Engineer: The surface our nanobody covers is a loop and the neighbouring strands of a bacterial Y1_Tnp domain-containing transposase.

The target sequence is: MPRQPRLDIPNILHHVIVRGIERRDIFDDNHDRARFVSRLSELLTQSGTRCFAWALMSNHFHLLLMPTTVPLAQTMRRLLTGHAVYFNRRHKRTGHLFQNR

The starting nanobody is: EVQLLESGGGEVQPGGSLRLSCAASGFTFSSAIMSWYRQAPGKQREWVSYIISPDNIHYAESVKGRFTISRDNAKNTLYLQMSSLRAEDTAVYYCAKLNRSSEGEDGSVRNYVWGQGTLVTVKP

Modelled complex:
């Protein structure tokens, strides 16, 4: 079995999948989805990250992202924290929204 | 077990053409995000092209208009058609499959399966 290289490669494409805690919904309606996409666009611009595709399901989302210099984890942390605060406030919810966050 | 085997490399004159193939097995090829990377001597491995779906194909600026990525799902084979080759295209070319990241983890080189590479030499 060939050994996978462990190199830091610039402009590598990441397939990011994020799920709601206990498979709960993270988008209840199209307003939630529109707000998420708007915030995503702002953060991607600020970080110089290209987005090649996205899909928003009710209880999870997929992103195909190519970061440049800003670490992807930083961008994702800002995105997830912001959406959790927004979603909890709008839907009168408390506690963690995303699994493993 | 995912396996990727590149072929089609060789020596070529400037302005020439080559077609690279990547035989794939061990996964559902038709739904996979596939890519080509290359590594020139003394340089970092760099992105060449991604094929996400038939209408979602992307190229590095340095190869746009000269290289065409494609796939044949019936043969589980990824292709890179290279034309108008230049000396700076000399590199080992790697086929790569993007593994999906679960749980929102950072993408790393661990999120890819790589082939062994095929050498393309464009004579100066």
């Amino acid at each position: 079995m060939p050994r996978q290289p462990r190199l830091d490669i610039p402009n590598i494409l990441h397939h990011v999948i994020v799920r709601g805690i206990e498979r709960r919904d993270i988008f209840d309606d199209n307003h939630d989805r529109a707000r998420f996409v708007s915030r995503l666009s702002e953060l991607l611009t600020q970080s110089g990250t290209r987005c090649f595709a996205w899909a928003l399901m009710s209880n999870h989302f997929h992103l195909l992202l190519m970061p440049t210099t800003v670490p992807l984890a930083q961008t994702m942390r800002r995105l997830l924290t912001g959406h959790a605060v927004y979603f909890n406030r709008r839907h009168k919810r408390t506690g963690h929204l995303f699994q493993n966050r | 077990e995912v396996q990727l085997l590149e072929s089609g490399g060789g020596e070529v004159q400037p302005g020439g053409s080559l077609r690279l193939s990547c035989a794939a097995s061990g996964f559902t090829f038709s739904s996979a995000i596939m890519s080509w990377y290359r590594q020139a001597p003394g340089k970092q491995r760099e992105w060449v092209s991604y094929i996400i779906s038939p209408d979602n194909i992307h190229y590095a600026e340095s190869v746009k208009g000269r290289f065409t990525i494609s796939r044949d799902n019936a043969k589980n084979t990824l292709y890179l058609q290279m034309s108008s080759l230049r000396a700076e295209d000399t590199a080992v070319y790697y086929c790569a499959k993007l593994n999906r990241s679960s749980e929102g983890e950072d993408g790393s080189v661990r999120n890819y399966v790589w082939g062994q590479g095929t050498l393309v030499t464009v004579k100066p």

Analyst: Numbering runs sequentially along each chain, not by an antibody scheme. Each mutant is compared with the parent sequence, meaning the best design so far. However believable, the structures and binding effects are all computed, not measured.

Engineer: Suppose I say that R100A, V109Q and R110S, all in CDR3, impair recognition of the target. True?

Analyst: Not true; predicted recognition improves. Binder Arg110 sits near the like charge of target Arg6, whereas Ser110 rests against target Ile12 and His14 and hydrogen-bonds to the Leu13 backbone. Ala100 keeps its contact with target Ile17 and adds His15, while Gln109 keeps target Arg6 but loses Leu7. Relief of repulsion may help, though no mutation is isolated. This mutant becomes the parent sequence.

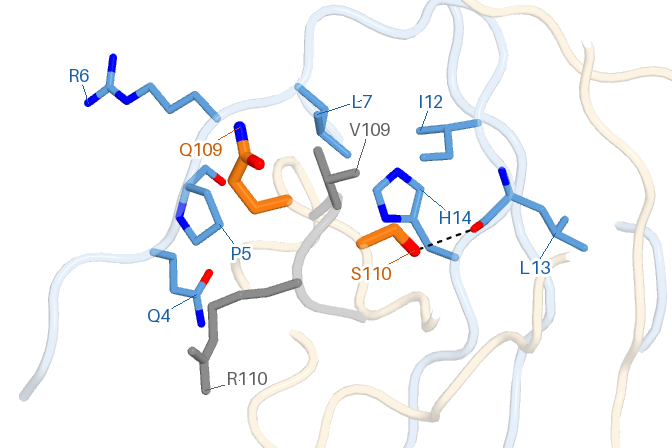
V109Q and R110S near target Arg6, Ile12 and His14, with the old binder overlaid on the new pose, old side chains gray, new ones orange and target residues blue. Here and below, any dashes link polar atoms that lie close in one sampled model; a bond that most other predictions lack is treated as absent in the text.

Engineer: Do E105D, S110R and Y112L in CDR3 make it a weaker binder?

Analyst: Yes, far weaker in the prediction, with no reliable pose. In the parent sequence, Glu105 forms salt bridges with target Arg77 and Arg101, while Ser110 and Tyr112 both hold target Ile12 and the Leu13 backbone. Shortening the acid, restoring the positive charge and removing hydroxyls could each contribute.

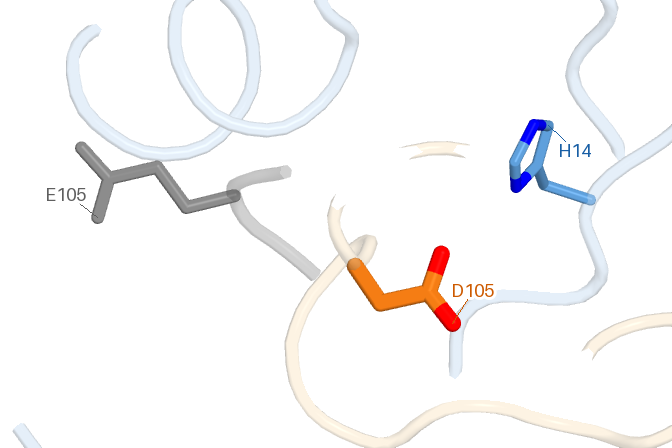
E105D near target His14, with the old binder overlaid on the new pose.

Engineer: Do L98E, N99D and S101E undermine what the parent sequence does well?

Analyst: Yes, they are predicted to undermine it severely, and no dependable pose emerges. Within CDR3, Leu98 normally lies against target Leu13 and His15, Asn99 grazes His15, and Ser101 pairs its backbone with the target strand. Adding acids here probably carries a high cost for stripping water from their charges.

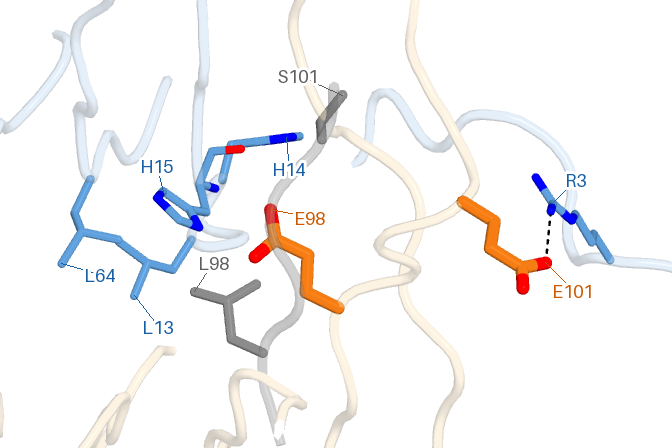
L98E and S101E beside target Leu13, His14, His15 and Leu64.

Engineer: With A100L and E103A in CDR3, does it bind more tightly or more loosely?

Analyst: More loosely, as modelled. Leu100 meets target His15 and Ile17 just as alanine does, and binder position 103 is marginal either way. However, the pose shifts, and binder Ser101 loses its backbone hydrogen bond to target His15. The bulkier leucine may be pushing the loop off the strand.

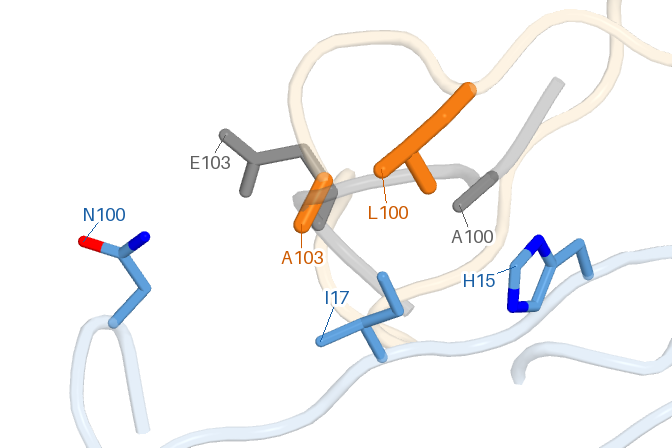
A100L and E103A beside target His15, Ile17 and Asn100.

Engineer: Is the mutant with A100I and E105W an improvement?

Analyst: No, it's a large predicted step backward. A branched side chain replaces the alanine facing target His15 and Ile17, and tryptophan removes the charge that pairs with target Arg77 and Arg101. Crowding and lost salt bridges are plausible causes, but there is no trustworthy pose to check.

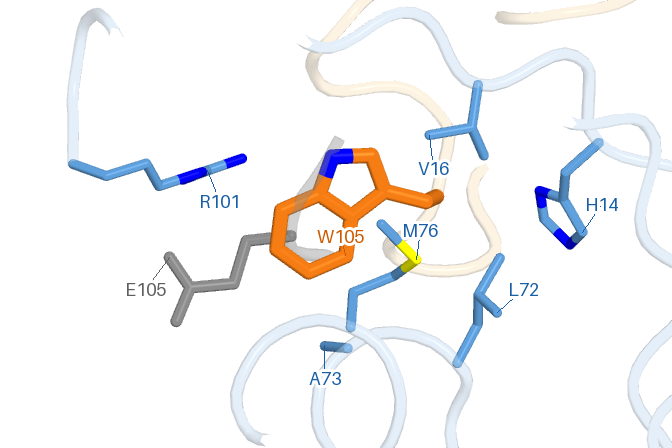
E105W near target Val16, Met76 and Arg101, with the old binder overlaid on the new pose.

Engineer: G104A, E105W and Y112Q in CDR3 would impair recognition. True?

Analyst: True, predicted recognition is impaired. Trp105 trades the salt bridges for nonpolar contact with target Val16, Ala73, Met76 and Leu80. Ala104 loses glycine's light contacts, while Gln112 keeps target Ile12 and the Leu13 backbone bond. Elsewhere, the binder's framework Trp47 leaves target Phe52. The new packing apparently fails to repay the losses.

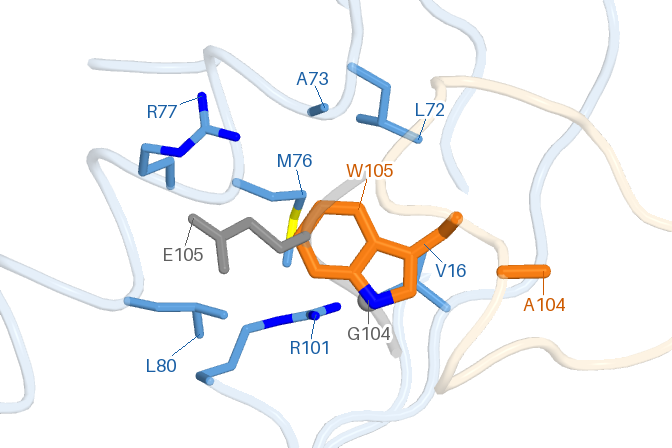
E105W and G104A near target Val16, Met76, Arg77 and Leu80, with the old binder overlaid on the new pose.

Engineer: Do I33M in CDR1 and S101G in CDR3 weaken binding?

Analyst: Yes, it is computed to be weaker. Met33 retains target His15 and Leu64, but Gly101 keeps only the backbone bond to His15, losing that to Ile17. Binder Ile52 and Asn56 also let go of target Phe52. Glycine's flexibility may loosen the strand pairing, though methionine could share the blame.

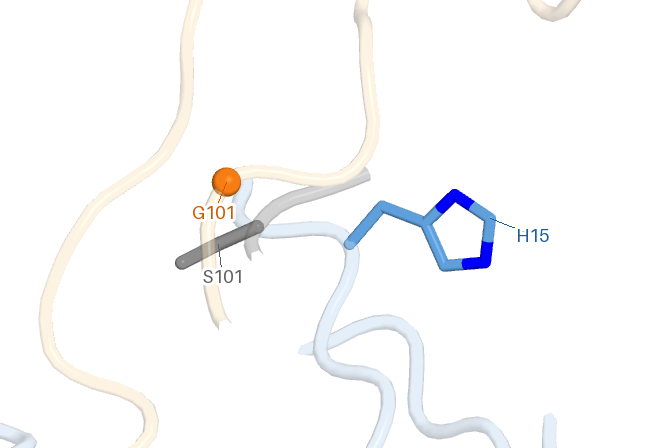
S101G beside target His15.

Engineer: Do S102R and S110T in CDR3 undermine the parent sequence?

Analyst: No, the mutant is predicted to keep pace. Ser102 only brushes target Ile17, and arginine finds no steady partner. Thr110 hydrogen-bonds to target His14 in place of serine's packing and Leu13 backbone bond. Other contacts come and go, seemingly in balance, and the parent sequence stays.

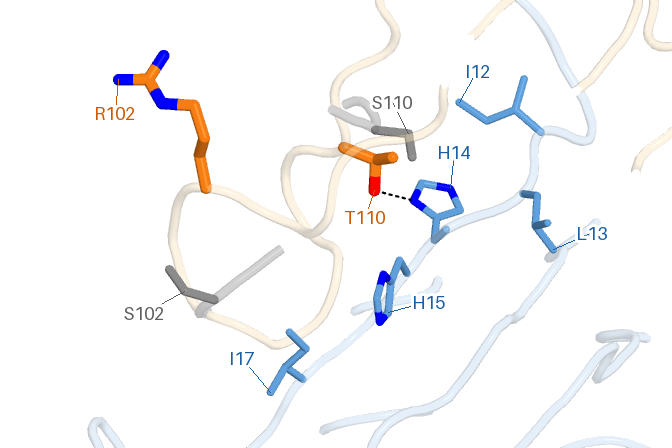
S110T and S102R beside target Ile12, Leu13, His14 and Ile17.

Engineer: Is binding tighter or looser with Y50D in CDR2 plus D106S and G107D in CDR3?

Analyst: Looser, by prediction. Asp50 still touches target Leu13 but lacks tyrosine's hydrogen bond to its backbone. Asp107 exchanges glycine's backbone bond to target His14 for a salt bridge with Arg6, and binder position 106 remains peripheral. The new charge pair seems insufficient to replace the ring and hydrogen bonds.

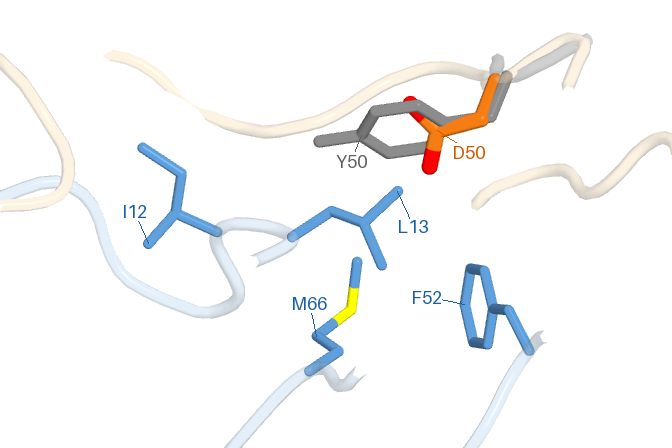
Y50D beside target Ile12, Leu13, Phe52 and Met66.

Engineer: Does N56Y in CDR2, together with S110L, improve on the parent sequence?

Analyst: No, predicted binding falls sharply, leaving no credible pose. Binder Asn56 and Ser110 hydrogen-bond to the target backbone at Phe52 and Leu13, respectively. Such close approaches may leave little room for larger side chains, but the two effects cannot be separated.

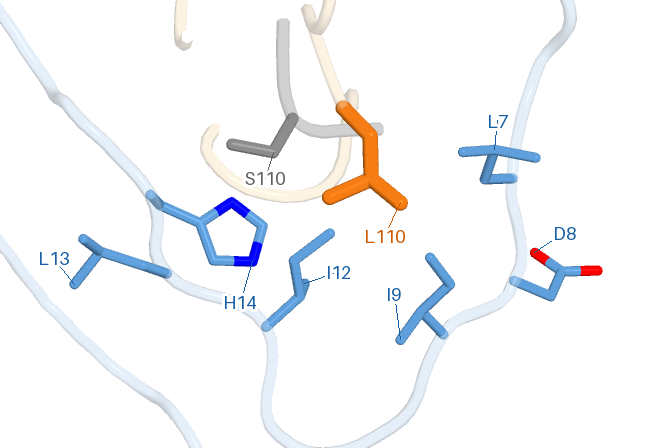
S110L beside target Leu7, Ile12, Leu13 and His14.

Engineer: A100H and G104F would impair recognition. True?

Analyst: True, modelled recognition suffers. Phe104 packs broadly against target Val16, Leu72, Ala73, Met76 and Arg101. Yet His100 loses target Ile17, and binder Ser101 loses its backbone bond to target His15. That bond also disappears in the earlier Leu100 mutant, suggesting that bulk here disturbs the pairing.

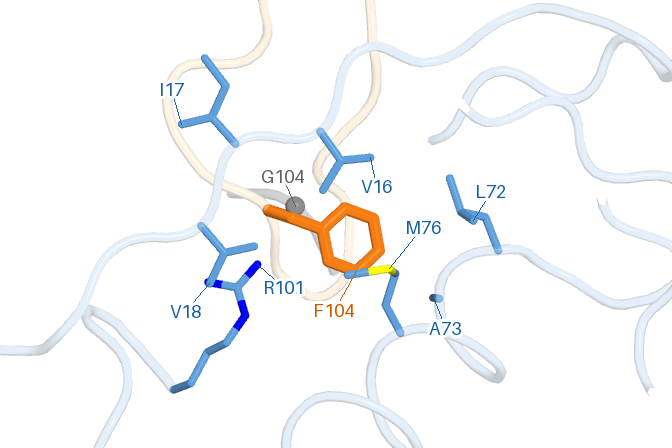
G104F beside target Val16, Leu72, Ala73, Met76 and Arg101.

Engineer: Do I33Y, A100L and E105W make a weaker binder?

Analyst: Yes, it is expected to be much weaker, and its placement is uncertain. Binder Ile33 and Ala100 both lean on target His15, so enlarging them together may crowd that spot. Trp105 also cannot make glutamate's salt bridges to the target arginines.

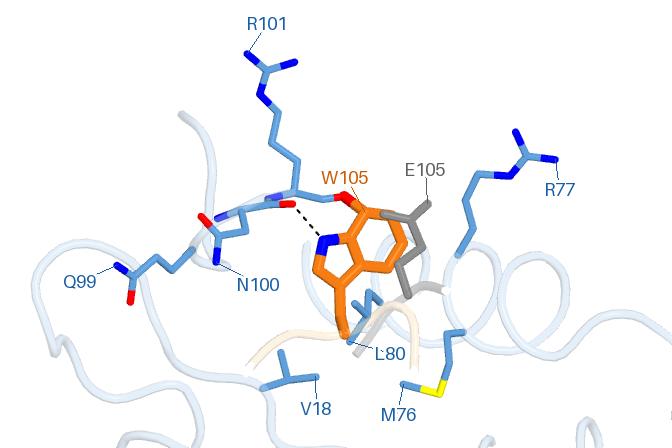
E105W beside target Met76, Arg77, Leu80 and Arg101.

Engineer: Do S102N and Y112N undermine what already works?

Analyst: Yes, they undermine predicted binding. Asn102 skims target Ile17 much as serine does. Asn112 hardly reaches target Ile12 and loses the Leu13 backbone bond, probably because it is too short; the longer glutamine keeps both. New packing by binder Glu103 on target Val16 and Val18 does not appear to compensate.

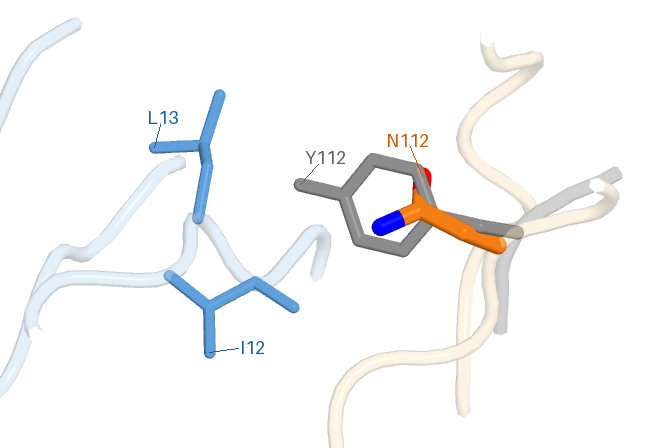
Y112N beside target Ile12 and Leu13.

Engineer: With I52V in CDR2 and L98D in CDR3, is the target held more tightly or more loosely?

Analyst: Far more loosely in the prediction, with no convincing pose. Binder Ile52 normally covers target Phe52 and Leu64, and Leu98 covers target Leu13 and His15. Valine trims one nonpolar side chain, and aspartate replaces the other with a charge. The result echoes the Glu98 mutant, although neither acid is tested alone.

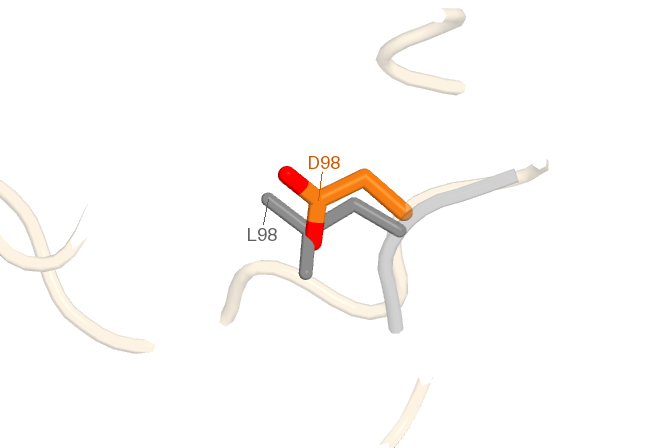
L98D, with the old binder overlaid on the new pose and no target residue near enough to draw.

Engineer: Is the mutant with S102R and S110A an improvement?

Analyst: Yes, a predicted improvement. Ala110 stays against target Ile12 and His14 despite giving up serine's hydrogen bond. Arg102 moves from serine's faint contact with target Ile17 to a hydrogen bond with Gln99, albeit near the like charge of target Arg19. The earlier Arg102 mutant differs only in having Thr110, so alanine is favored over threonine, perhaps for its easier fit. Both mutations enter the parent sequence.

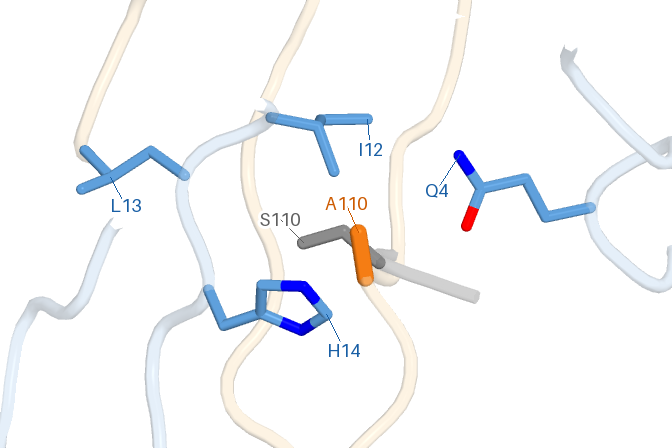
S110A beside target Gln4, Ile12, Leu13 and His14.

Engineer: S108I and Q109H in CDR3 would impair recognition. True?

Analyst: Not true; recognition is predicted to improve. Ser108 makes a backbone hydrogen bond to target His14, whereas Ile108 settles against Leu72, Ala73 and Met76 on a target helix. Binder position 109 only grazes target His14 before and after. Covering the nonpolar patch is the likelier explanation, though it is not isolated. Both mutations are carried forward.

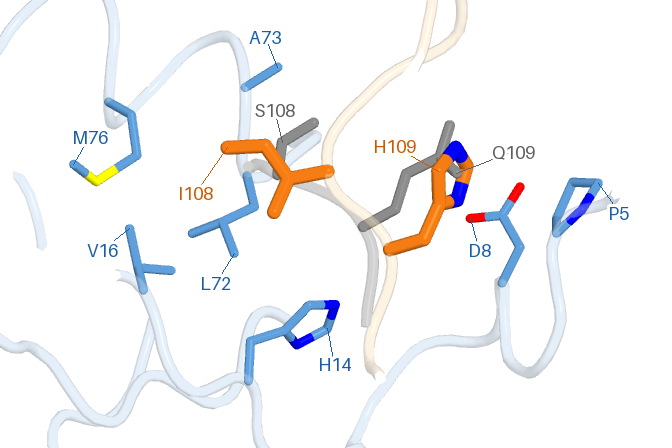
S108I and Q109H beside target His14, Leu72, Ala73 and Met76.

Engineer: Do A100L, I108S and H109A weaken this parent sequence?

Analyst: Yes, computed binding is far weaker, and no pose is well supported. Serine removes the side chain that covers the target helix, while leucine adds bulk next to target Ile17. Either could hurt. Binder His109 has little contact to lose, but it might influence loop shape.

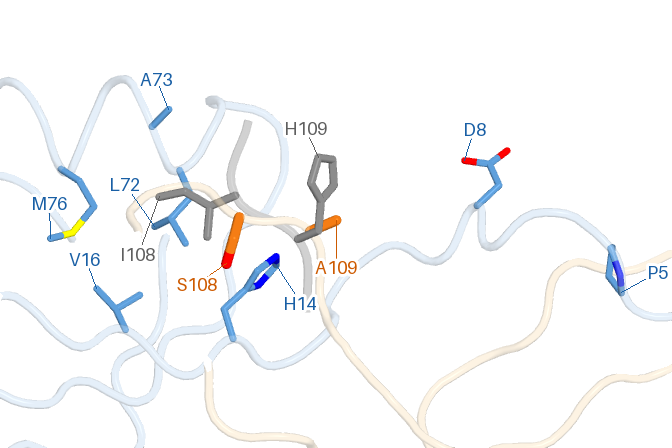
I108S and H109A beside target His14, Leu72, Ala73 and Met76.

Engineer: Do L98V, D106W and A110Q undermine the parent sequence?

Analyst: Yes, badly, according to the prediction. Unlike the unengaged aspartate, Trp106 reaches target Val16, Val18, Leu72, Met76 and Leu80. But Val98 scarcely meets target Leu13 and His15, Gln110 loses alanine's packing on target Ile12 and His14, and binder Ile108 loses target Leu72. The added surface seems a poor trade for the central fit.

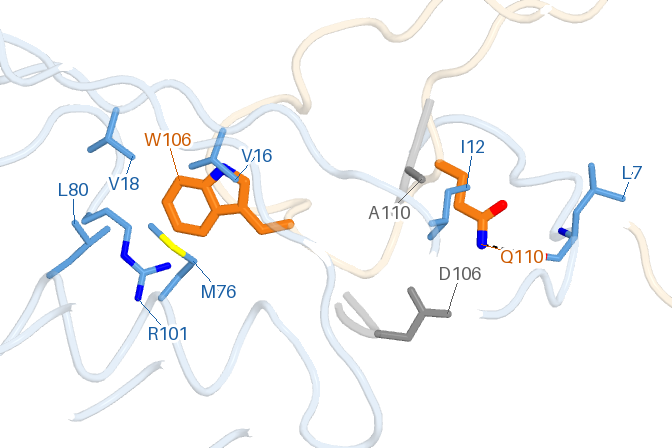
D106W and A110Q near target Ile12, Val16, Met76 and Leu80, with the old binder overlaid on the new pose.

Engineer: Do I33E and R102S give tighter or looser binding?

Analyst: Much looser, as predicted, with no settled pose. Binder Ile33 rests on target Leu64, an unpromising neighbour for a carboxylate. Arg102 has no steady contact in the current parent sequence, which makes the new charge at position 33 the stronger suspect without proving it.

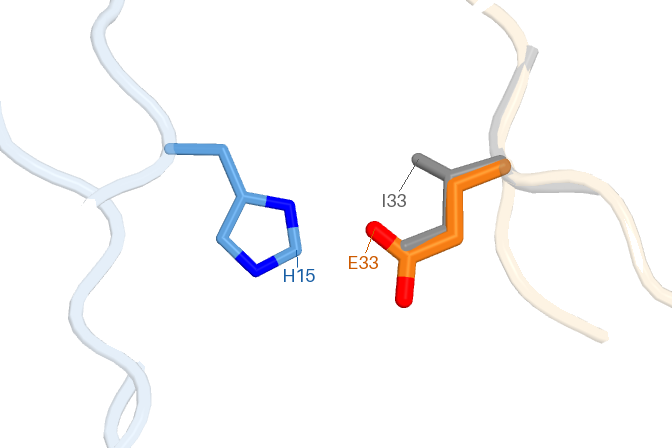
I33E near target His15, with the old binder overlaid on the new pose.

Engineer: Which design comes out best overall?

Analyst: The one carrying R100A, S102R, S108I, V109H and R110A relative to the start. Its predicted binding is far better than the starting nanobody's, with moderate confidence in the modelled interface.

Its sequence is: EVQLLESGGGEVQPGGSLRLSCAASGFTFSSAIMSWYRQAPGKQREWVSYIISPDNIHYAESVKGRFTISRDNAKNTLYLQMSSLRAEDTAVYYCAKLNASREGEDGIHANYVWGQGTLVTVKP

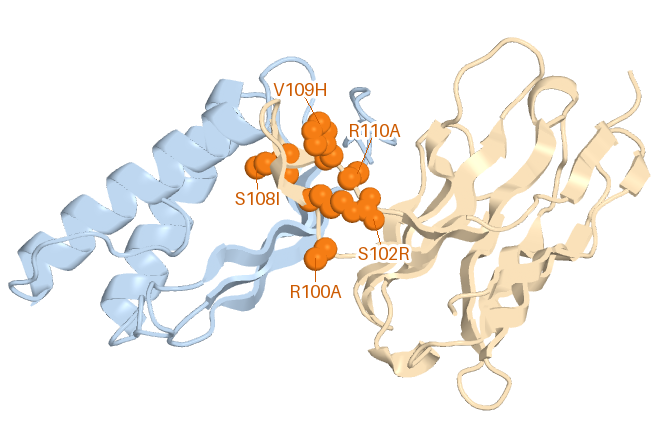
The whole final complex, with the target pale blue, the binder pale orange and side chains that differ from the start as orange spheres.

Engineer: So what does this target want from a binder?

Analyst: The predictions favor a CDR3 that fits closely along target Ile12 to Ile17. On the binder, that means small side chains at 100 and 110, leucine's nonpolar reach at 98, Ser101 pairing with the target backbone, and Tyr112 supplying both packing and a hydrogen bond. Nonpolar Ile108 extends the interface onto the target helix. Alongside, binder Ile33, Trp47, Tyr50, Ile52 and His58 cover the hydrophobic patch of target Phe52, Leu64 and Met66, with binder Tyr50 and Asn56 bonding to the target backbone.

They disfavor mutants with acids at binder positions 33, 50 or 98, bulk at 100 or 110, or a short side chain at 112, though these lessons are inferred from combined mutations. Large aromatics at 104 to 106 can add contacts, yet every mutant carrying one fares worse. Extra hydrophobic contact appears to pay only when the close fit along the target's loop and strand survives.